Interviewer: The target is a ThiS family protein from Couchioplanes caeruleus.

Target sequence: MHIRLPGTLLHYVGHSDALIYDAGTVRDALSMLVQEYPPLGLVLLDPTGQVQRFHSLFLNGEQLRNDELDRSAAADDRLEVLTAIAGG

Starting minibinder: SFEELKRIGERILEEMAKYAGPNSPMAAHGRRLFREVVEDGDEYGLLAWVLIAADALREEIRRRAQ

Modelled complex:
Amino acid sequence: MHIRLPGTLLHYVGHSDALIYDAGTVRDALSMLVQEYPPLGLVLLDPTGQVQRFHSLFLNGEQLRNDELDRSAAADDRLEVLTAIAGG
Amino acid sequence: SFEELKRIGERILEEMAKYAGPNSPMAAHGRRLFREVVEDGDEYGLLAWVLIAADALREEIRRRAQ
């Protein structure tokens, strides 16, 4: 799964453009991302592992709700994270 | 503390209105989401909001300096 972050979060990952995780679900991919970059976890997830209300997730262009994170993920899937405060 | 984070957040909202404009998408979305985490008593969510909002404000200030 390829993950794309909004510009305001890129500093948490050193401005990497290669956030690629071999995960079975969207939740697993997000867990791998925050394990690699723990400070990103502070702004991306809440203590229960749910996505913070400030972010919108799009899987291959389709918006996901927080109760849809256990959907299957494939190697070619693209997850976009948009952040409402980030201007846009 | 929750109250300290609230005070910091209120200051950030003031600066967003100043630099991005009080009716800008940044300021409007910032106020709405701030109100939501405060009303829920969500201290962890408020911390996340503060970090995200501070980052967004910093980028807006930097953009204006160019």

Designer: All structures here are computed rather than measured, as is every verdict on whether a swap strengthens, weakens or preserves binding.

Interviewer: What happens with His29→Asn and Leu33→Phe, both in the binder's second helix?

Designer: The modelled interface improves, and this design becomes the parent for what follows. His29 only rests against the target's Ala84, whereas Asn29 also hydrogen-bonds to its backbone. Phe33 keeps leucine's contacts with target Arg53 and Phe54 and trades Ile85 for Ala84. Both the hydrogen bond and the broad ring could help, but this trial cannot separate them.

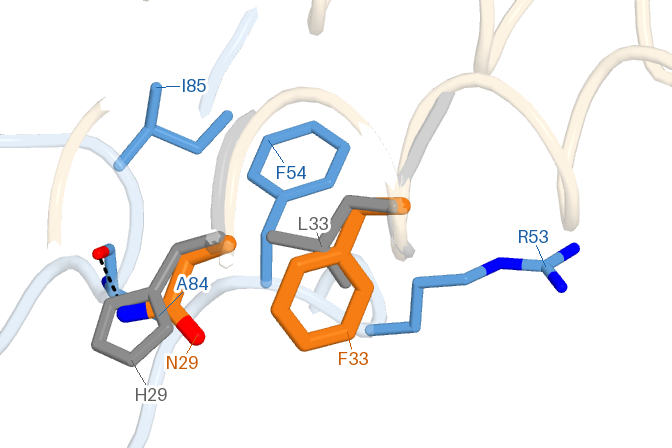
Leu33→Phe and His29→Asn near target Arg53, Phe54, Ala84 and Ile85, with old side chains gray, new ones orange and target residues blue. Throughout, dashed lines are the polar contacts of just the one model drawn; only those that persist from model to model count as bonds in the text.

Interviewer: How about Tyr44→Arg with Ile52→Arg, in the third helix?

Designer: Predicted affinity is far lower, so the parent stays. Tyr44 lies against the target's Pro47, and Ile52 sits among its Leu9, Val43, Phe54, Thr83 and Ile85. With the arginines, no reliable binding arrangement emerges. Pushing a charge into that greasy patch is a likely problem, though either swap could contribute.

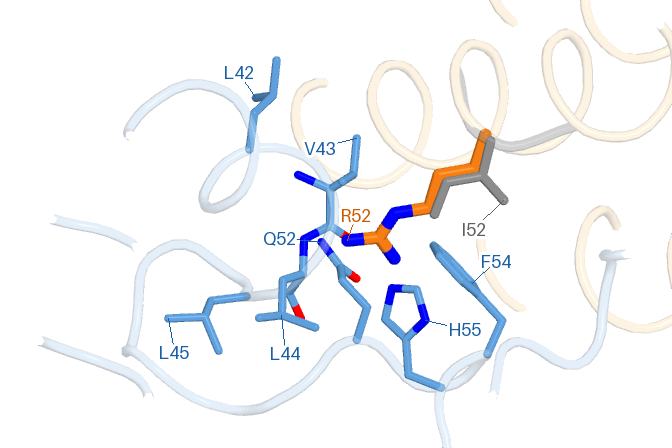
Ile52→Arg, with the variant laid onto the parent's pose, near target Leu42, Val43, Gln52 and Phe54.

Interviewer: And Ala48→Tyr with Leu51→Tyr, on the same helix?

Designer: The pair is predicted to destabilize the complex severely and is dropped. In the parent, Ala48 fits against target Val43, Gln52 and Phe54, while Leu51 also touches Val43. The variant cannot be placed on the target with confidence, perhaps because the rings need more room than this surface offers.

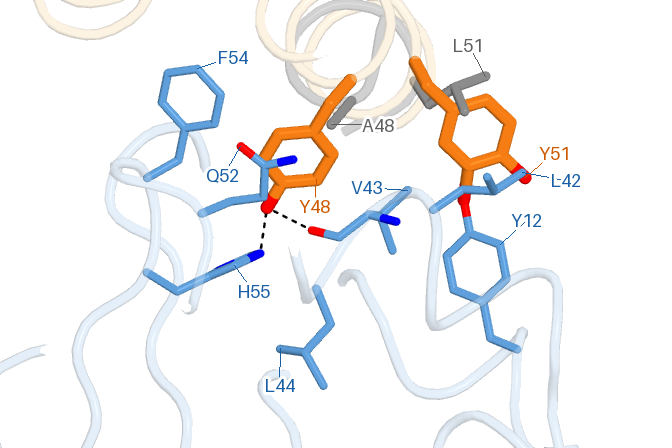
Ala48→Tyr and Leu51→Tyr near target Tyr12, Leu42, Val43, Gln52 and Phe54.

Interviewer: What does Ala48→Tyr do alone?

Designer: It also underperforms badly in silico and is discarded. Again there is no dependable pose, so this swap is enough to cause the damage. Alanine's methyl group probably occupies a tight space beside target Val43 and Phe54. The effect of tyrosine at binder position 51 remains unknown.

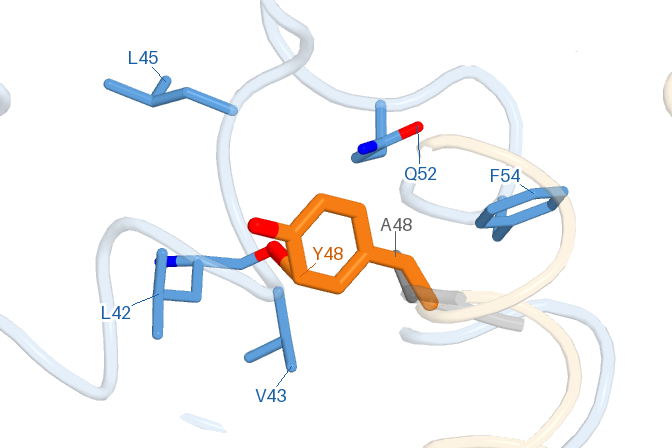
Ala48→Tyr near target Leu42, Val43, Leu45, Gln52 and Phe54.

Interviewer: What about Val37→Leu, in the second helix?

Designer: Predicted affinity is higher, giving a new parent. Val37 touches only the target's Arg53, while the longer leucine reaches Phe54 too, although binder Ala48 loses its own contact with that ring. The extra carbon plausibly fills a gap, and leucine generally suits a helix better than valine.

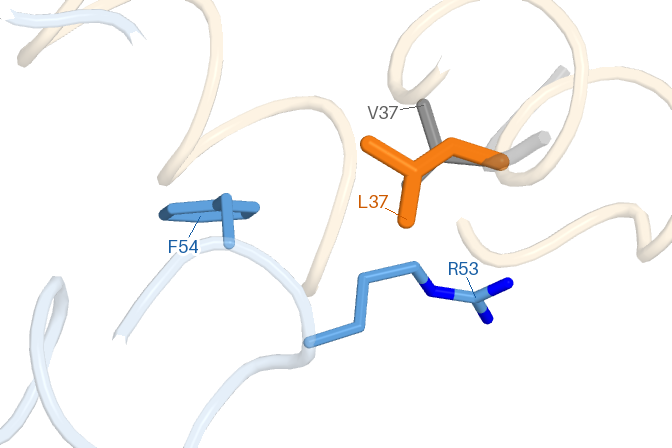
Val37→Leu beside target Arg53 and Phe54.

Interviewer: How do Met26→Val in the second helix and Gly41→Arg in the following loop fare?

Designer: Together they are predicted to stabilize the complex, and both carry forward. Met26 only grazes target Ile85, Ala86 and Gly87, whereas Val26 settles against Ile85 and Ala86. Binder Phe33 also picks up Ile85. Position 41 has no lasting contact with the target before or after. A compact side chain may seat the target's tail better, but an indirect benefit from the arginine cannot be excluded.

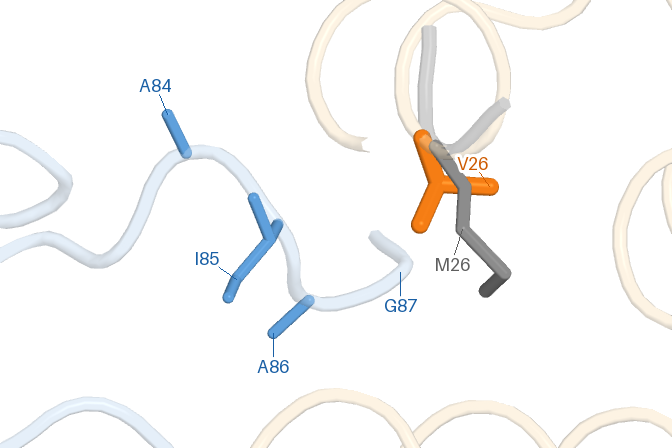
Met26→Val beside target Ala84, Ile85, Ala86 and Gly87.

Interviewer: What comes of Glu36→Arg, in the second helix?

Designer: The modelled interface deteriorates sharply, and Glu36 stays. The glutamate lies along the target's Arg53 and forms a salt bridge with it. Arginine puts a positive charge there instead, presumably turning attraction into repulsion. Binder Val26 also slips off target Ile85.

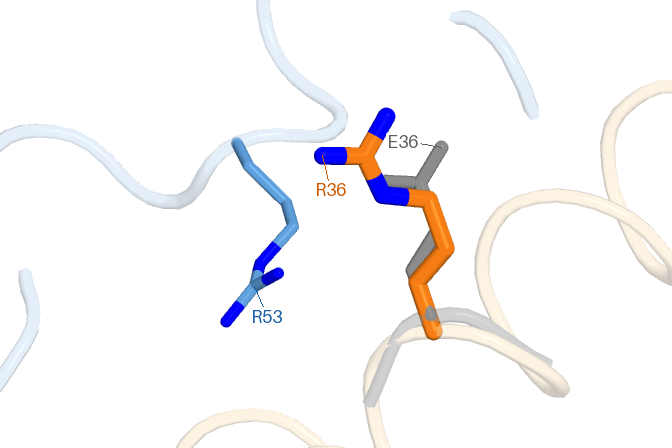
Glu36→Arg beside target Arg53.

Interviewer: And Phe33→Asn?

Designer: Predicted affinity falls a long way, so the parent is unchanged. Phe33 spans target Arg53, Phe54, Ala84 and Ile85. Asn33 touches Phe54 and hydrogen-bonds to the Ala84 backbone, but binder Asn29 loses its bond to that backbone, and Glu36 loses its salt bridge. A small polar group seems a poor substitute for a broad nonpolar face.

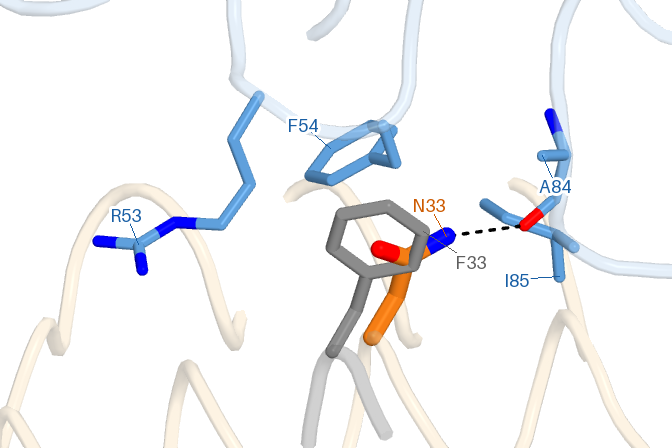
Phe33→Asn among target Arg53, Phe54, Ala84 and Ile85.

Interviewer: Suppose Val26→Phe is combined with Phe33→Leu?

Designer: That variant underperforms the parent by a wide margin in silico, and neither swap is kept. Phe26 touches target Ala86 but gives up Ile85, and Leu33 no longer reaches Ala84. Binder Asn29 and Leu37 also lose packing against target Ala84 and Phe54, respectively. Moving the ring along the helix seems to loosen the fit, though the blame cannot be divided here.

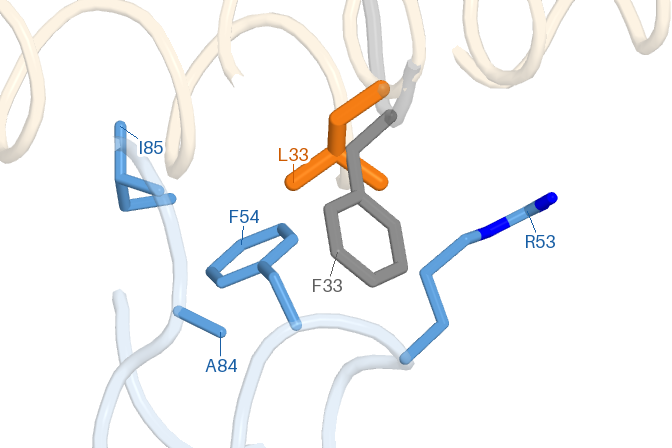
Phe33→Leu among target Arg53, Phe54, Ala84 and Ile85.

Interviewer: What about Leu47→Asn, in the third helix?

Designer: It outperforms the parent in silico and takes its place. Neither side chain makes steady contact with the target, and the only shift is that binder Ala48 stops touching target Gln52. The contacts don't explain this gain.

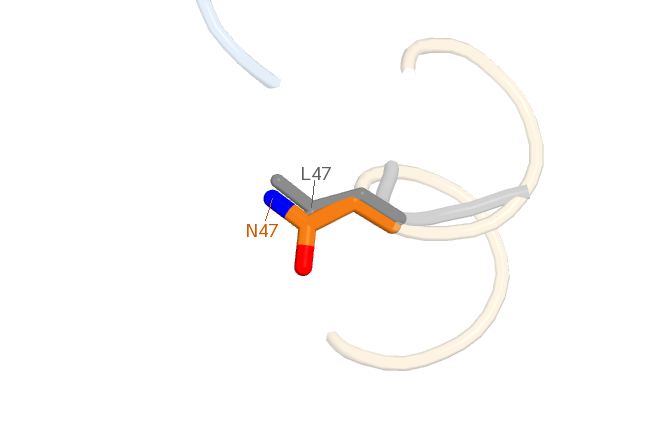
Leu47→Asn, with no target residue close enough to be drawn.

Interviewer: And Asn23→Asp, in the loop before the second helix?

Designer: Predicted affinity is essentially unchanged, so Asn23 stays. Neither residue engages the target consistently, which may be why the added charge matters little. Binder Tyr44 loses contact with target Asp46 at no evident cost.

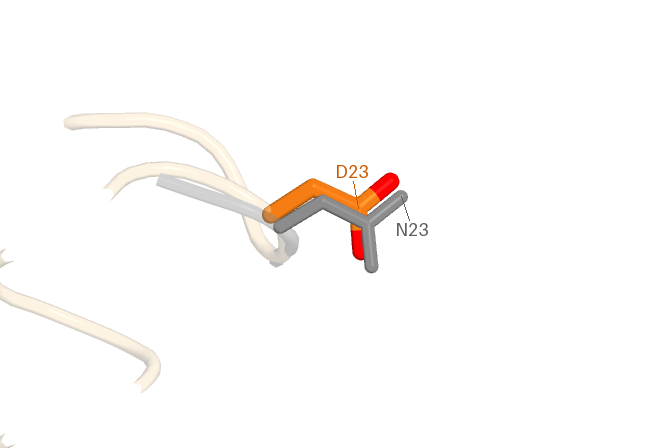
Asn23→Asp, with no target residue near enough to appear.

Interviewer: What if Asn23→Asp comes with Asp40→Glu, at the end of the second helix?

Designer: The modelled interface holds about level, and the parent remains. Position 23 still has no steady partner, and Glu40 forms a salt bridge to target Arg53 just as Asp40 does. Binder Phe33 loses its touch on target Ala84. At position 40, the charge appears to matter more than the length.

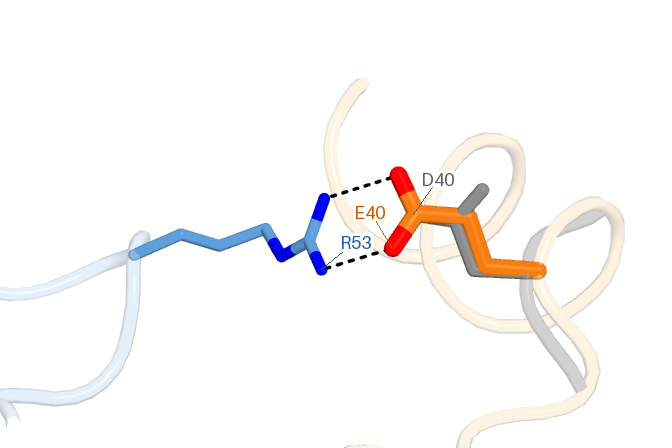
Asp40→Glu beside target Arg53.

Interviewer: How does Phe33→Leu do on its own?

Designer: It is predicted to destabilize the complex strongly and is set aside. Leucine keeps target Phe54 and Ile85 but misses Arg53 and Ala84. Binder Val26 and Asn29 lose packing, and the Glu36 salt bridge disappears. Being hydrophobic is apparently not enough, and the ring may help hold the neighbouring contacts in place.

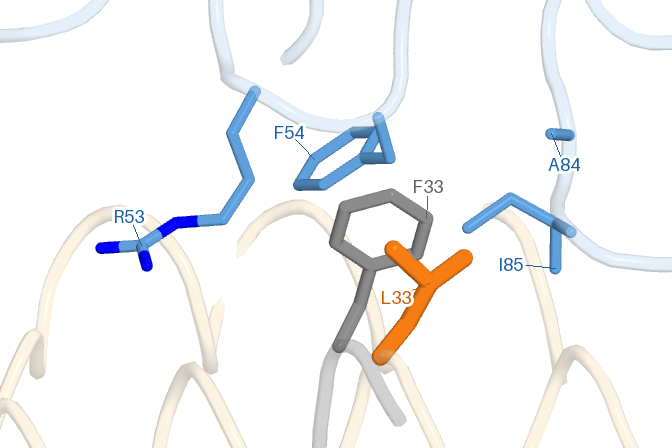
Phe33→Leu alone, near target Arg53, Phe54, Ala84 and Ile85.

Interviewer: And Phe33→Tyr?

Designer: Predicted affinity is lower, though less drastically than with leucine, and Phe33 stays. Tyrosine retains target Arg53, Phe54 and Ala84 but loses Ile85, while binder Ala56 parts from target Ala86. The ring probably preserves much of the fit, with the added hydroxyl awkward in a largely nonpolar site.

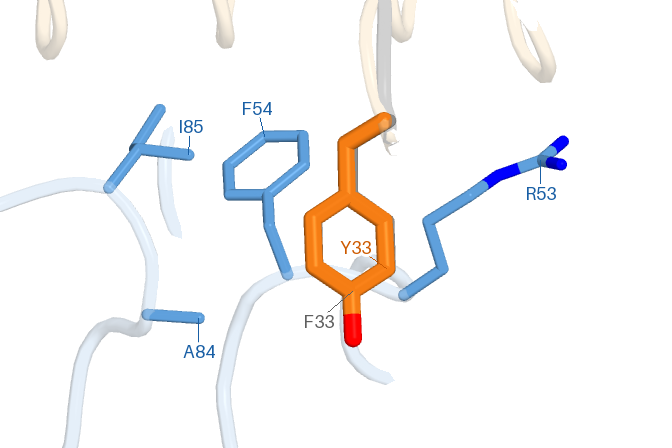
Phe33→Tyr among target Arg53, Phe54, Ala84 and Ile85.

Interviewer: What does Gly30→Trp do, a turn earlier on that helix?

Designer: The modelled interface deteriorates greatly, so the glycine remains. Gly30 only brushes target Ile85, while tryptophan presses against it and hydrogen-bonds to its backbone. However, binder Val26 loses both Ile85 and Ala86, and Asn29 loses its hydrogen bond to Ala84. The large side chain seems to win its own contacts by displacing the target's tail.

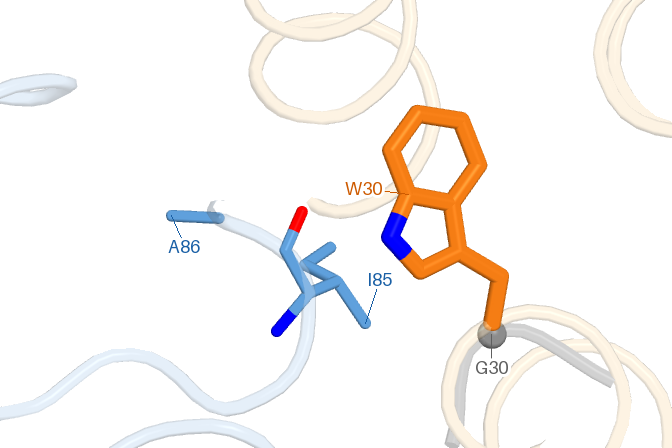
Gly30→Trp beside target Ile85 and Ala86.

Interviewer: How about Glu60→Asp, in the third helix?

Designer: It heavily underperforms in silico and is not kept. Glu60 just skims target Gly87, the shorter aspartate has no steady contact, and binder Val26 loses target Ile85. Aspartate is less favorable in helices, which might contribute, but these small contact changes don't account for so large a drop.

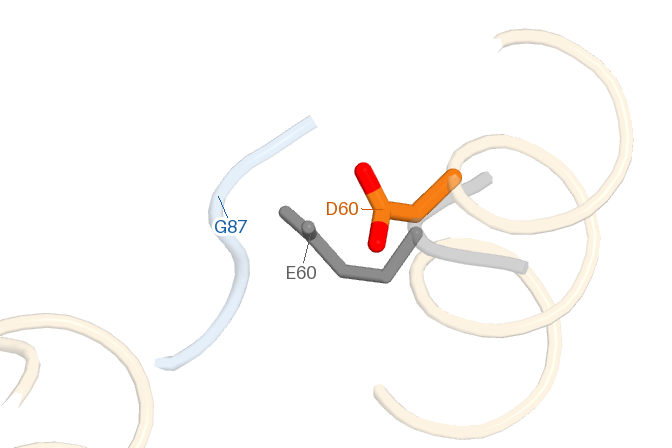
Glu60→Asp near target Gly87.

Interviewer: What is the result of Phe33→Trp?

Designer: Predicted affinity is much lower, and the parent stands. Tryptophan touches target Arg53 and Phe54 but loses Ala84 and Ile85. Binder Leu37 comes off Arg53, Glu36 loses its salt bridge, and Val26 loses Ile85. The double ring is probably too bulky to sit as phenylalanine does.

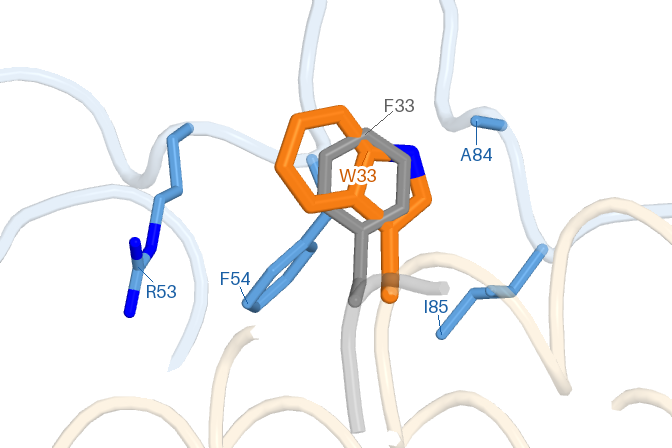
Phe33→Trp among target Arg53, Phe54, Ala84 and Ile85.

Interviewer: And Phe33→Met?

Designer: This swap is predicted to destabilize the complex substantially, so it is dropped. Methionine holds target Arg53 and Phe54 but lets go of Ala84 and Ile85. Binder Ala48 regains Phe54, yet Asn29 loses Ala84 altogether and Val26 loses Ile85. A flexible chain apparently cannot reproduce the flat ring's fit.

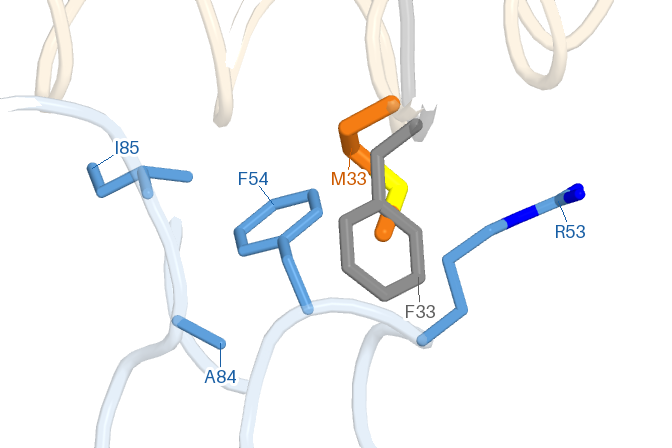
Phe33→Met among target Arg53, Phe54, Ala84 and Ile85.

Interviewer: Which design comes out best overall?

Designer: The one carrying Met26→Val, His29→Asn, Leu33→Phe, Val37→Leu, Gly41→Arg and Leu47→Asn. It far outperforms the starting design in silico, and its interface is predicted with confidence.

Final sequence: SFEELKRIGERILEEMAKYAGPNSPVAANGRRFFRELVEDRDEYGLNAWVLIAADALREEIRRRAQ

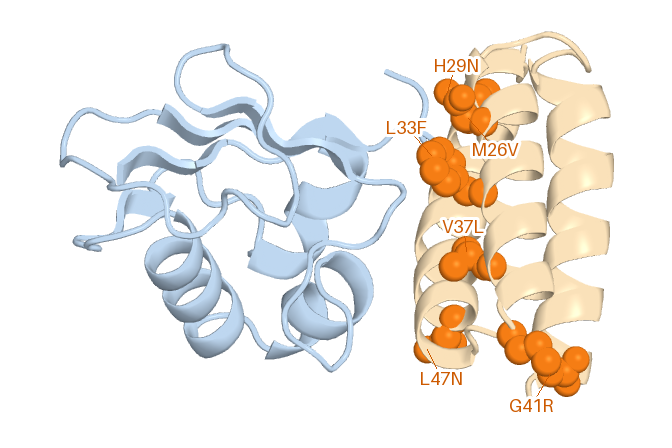
The whole final complex, with the target pale blue, the binder pale orange and side chains that differ from the start as orange spheres.

Interviewer: So what does this target want from a binder?

Designer: The predictions favor closely fitted nonpolar side chains over the target's Val43, Phe54 and Ile85, with acidic ones around its Arg53.

On the binder's second helix, position 33 does best as phenylalanine, bridging target Arg53 and Phe54 to Ala84 and Ile85. Leucine at 37 extends that packing. Val26 and Asn29, each introduced alongside another swap, hold the target's tail through packing and a backbone hydrogen bond. Binder Glu36, Asp40 and Asp42 form salt bridges with target Arg53, and glutamate appears to serve equally well at 40.

On the third helix, Ala48, Trp49, Leu51 and Ile52 cover the hydrophobic patch, flanked by Tyr44 against target Pro47 and Ala56 against target Ala86, though only Ala48 is probed by a single swap. The predictions also prefer Asn47 and Glu60 in the binder, for reasons the contacts leave unclear.

They disfavor large rings at binder positions 30 and 48, a positive charge at 36, arginines at 44 and 52 together, and every tested replacement for Phe33. A new contact or hydrogen bond is a poor bargain in these models when it costs the fit of its neighbours.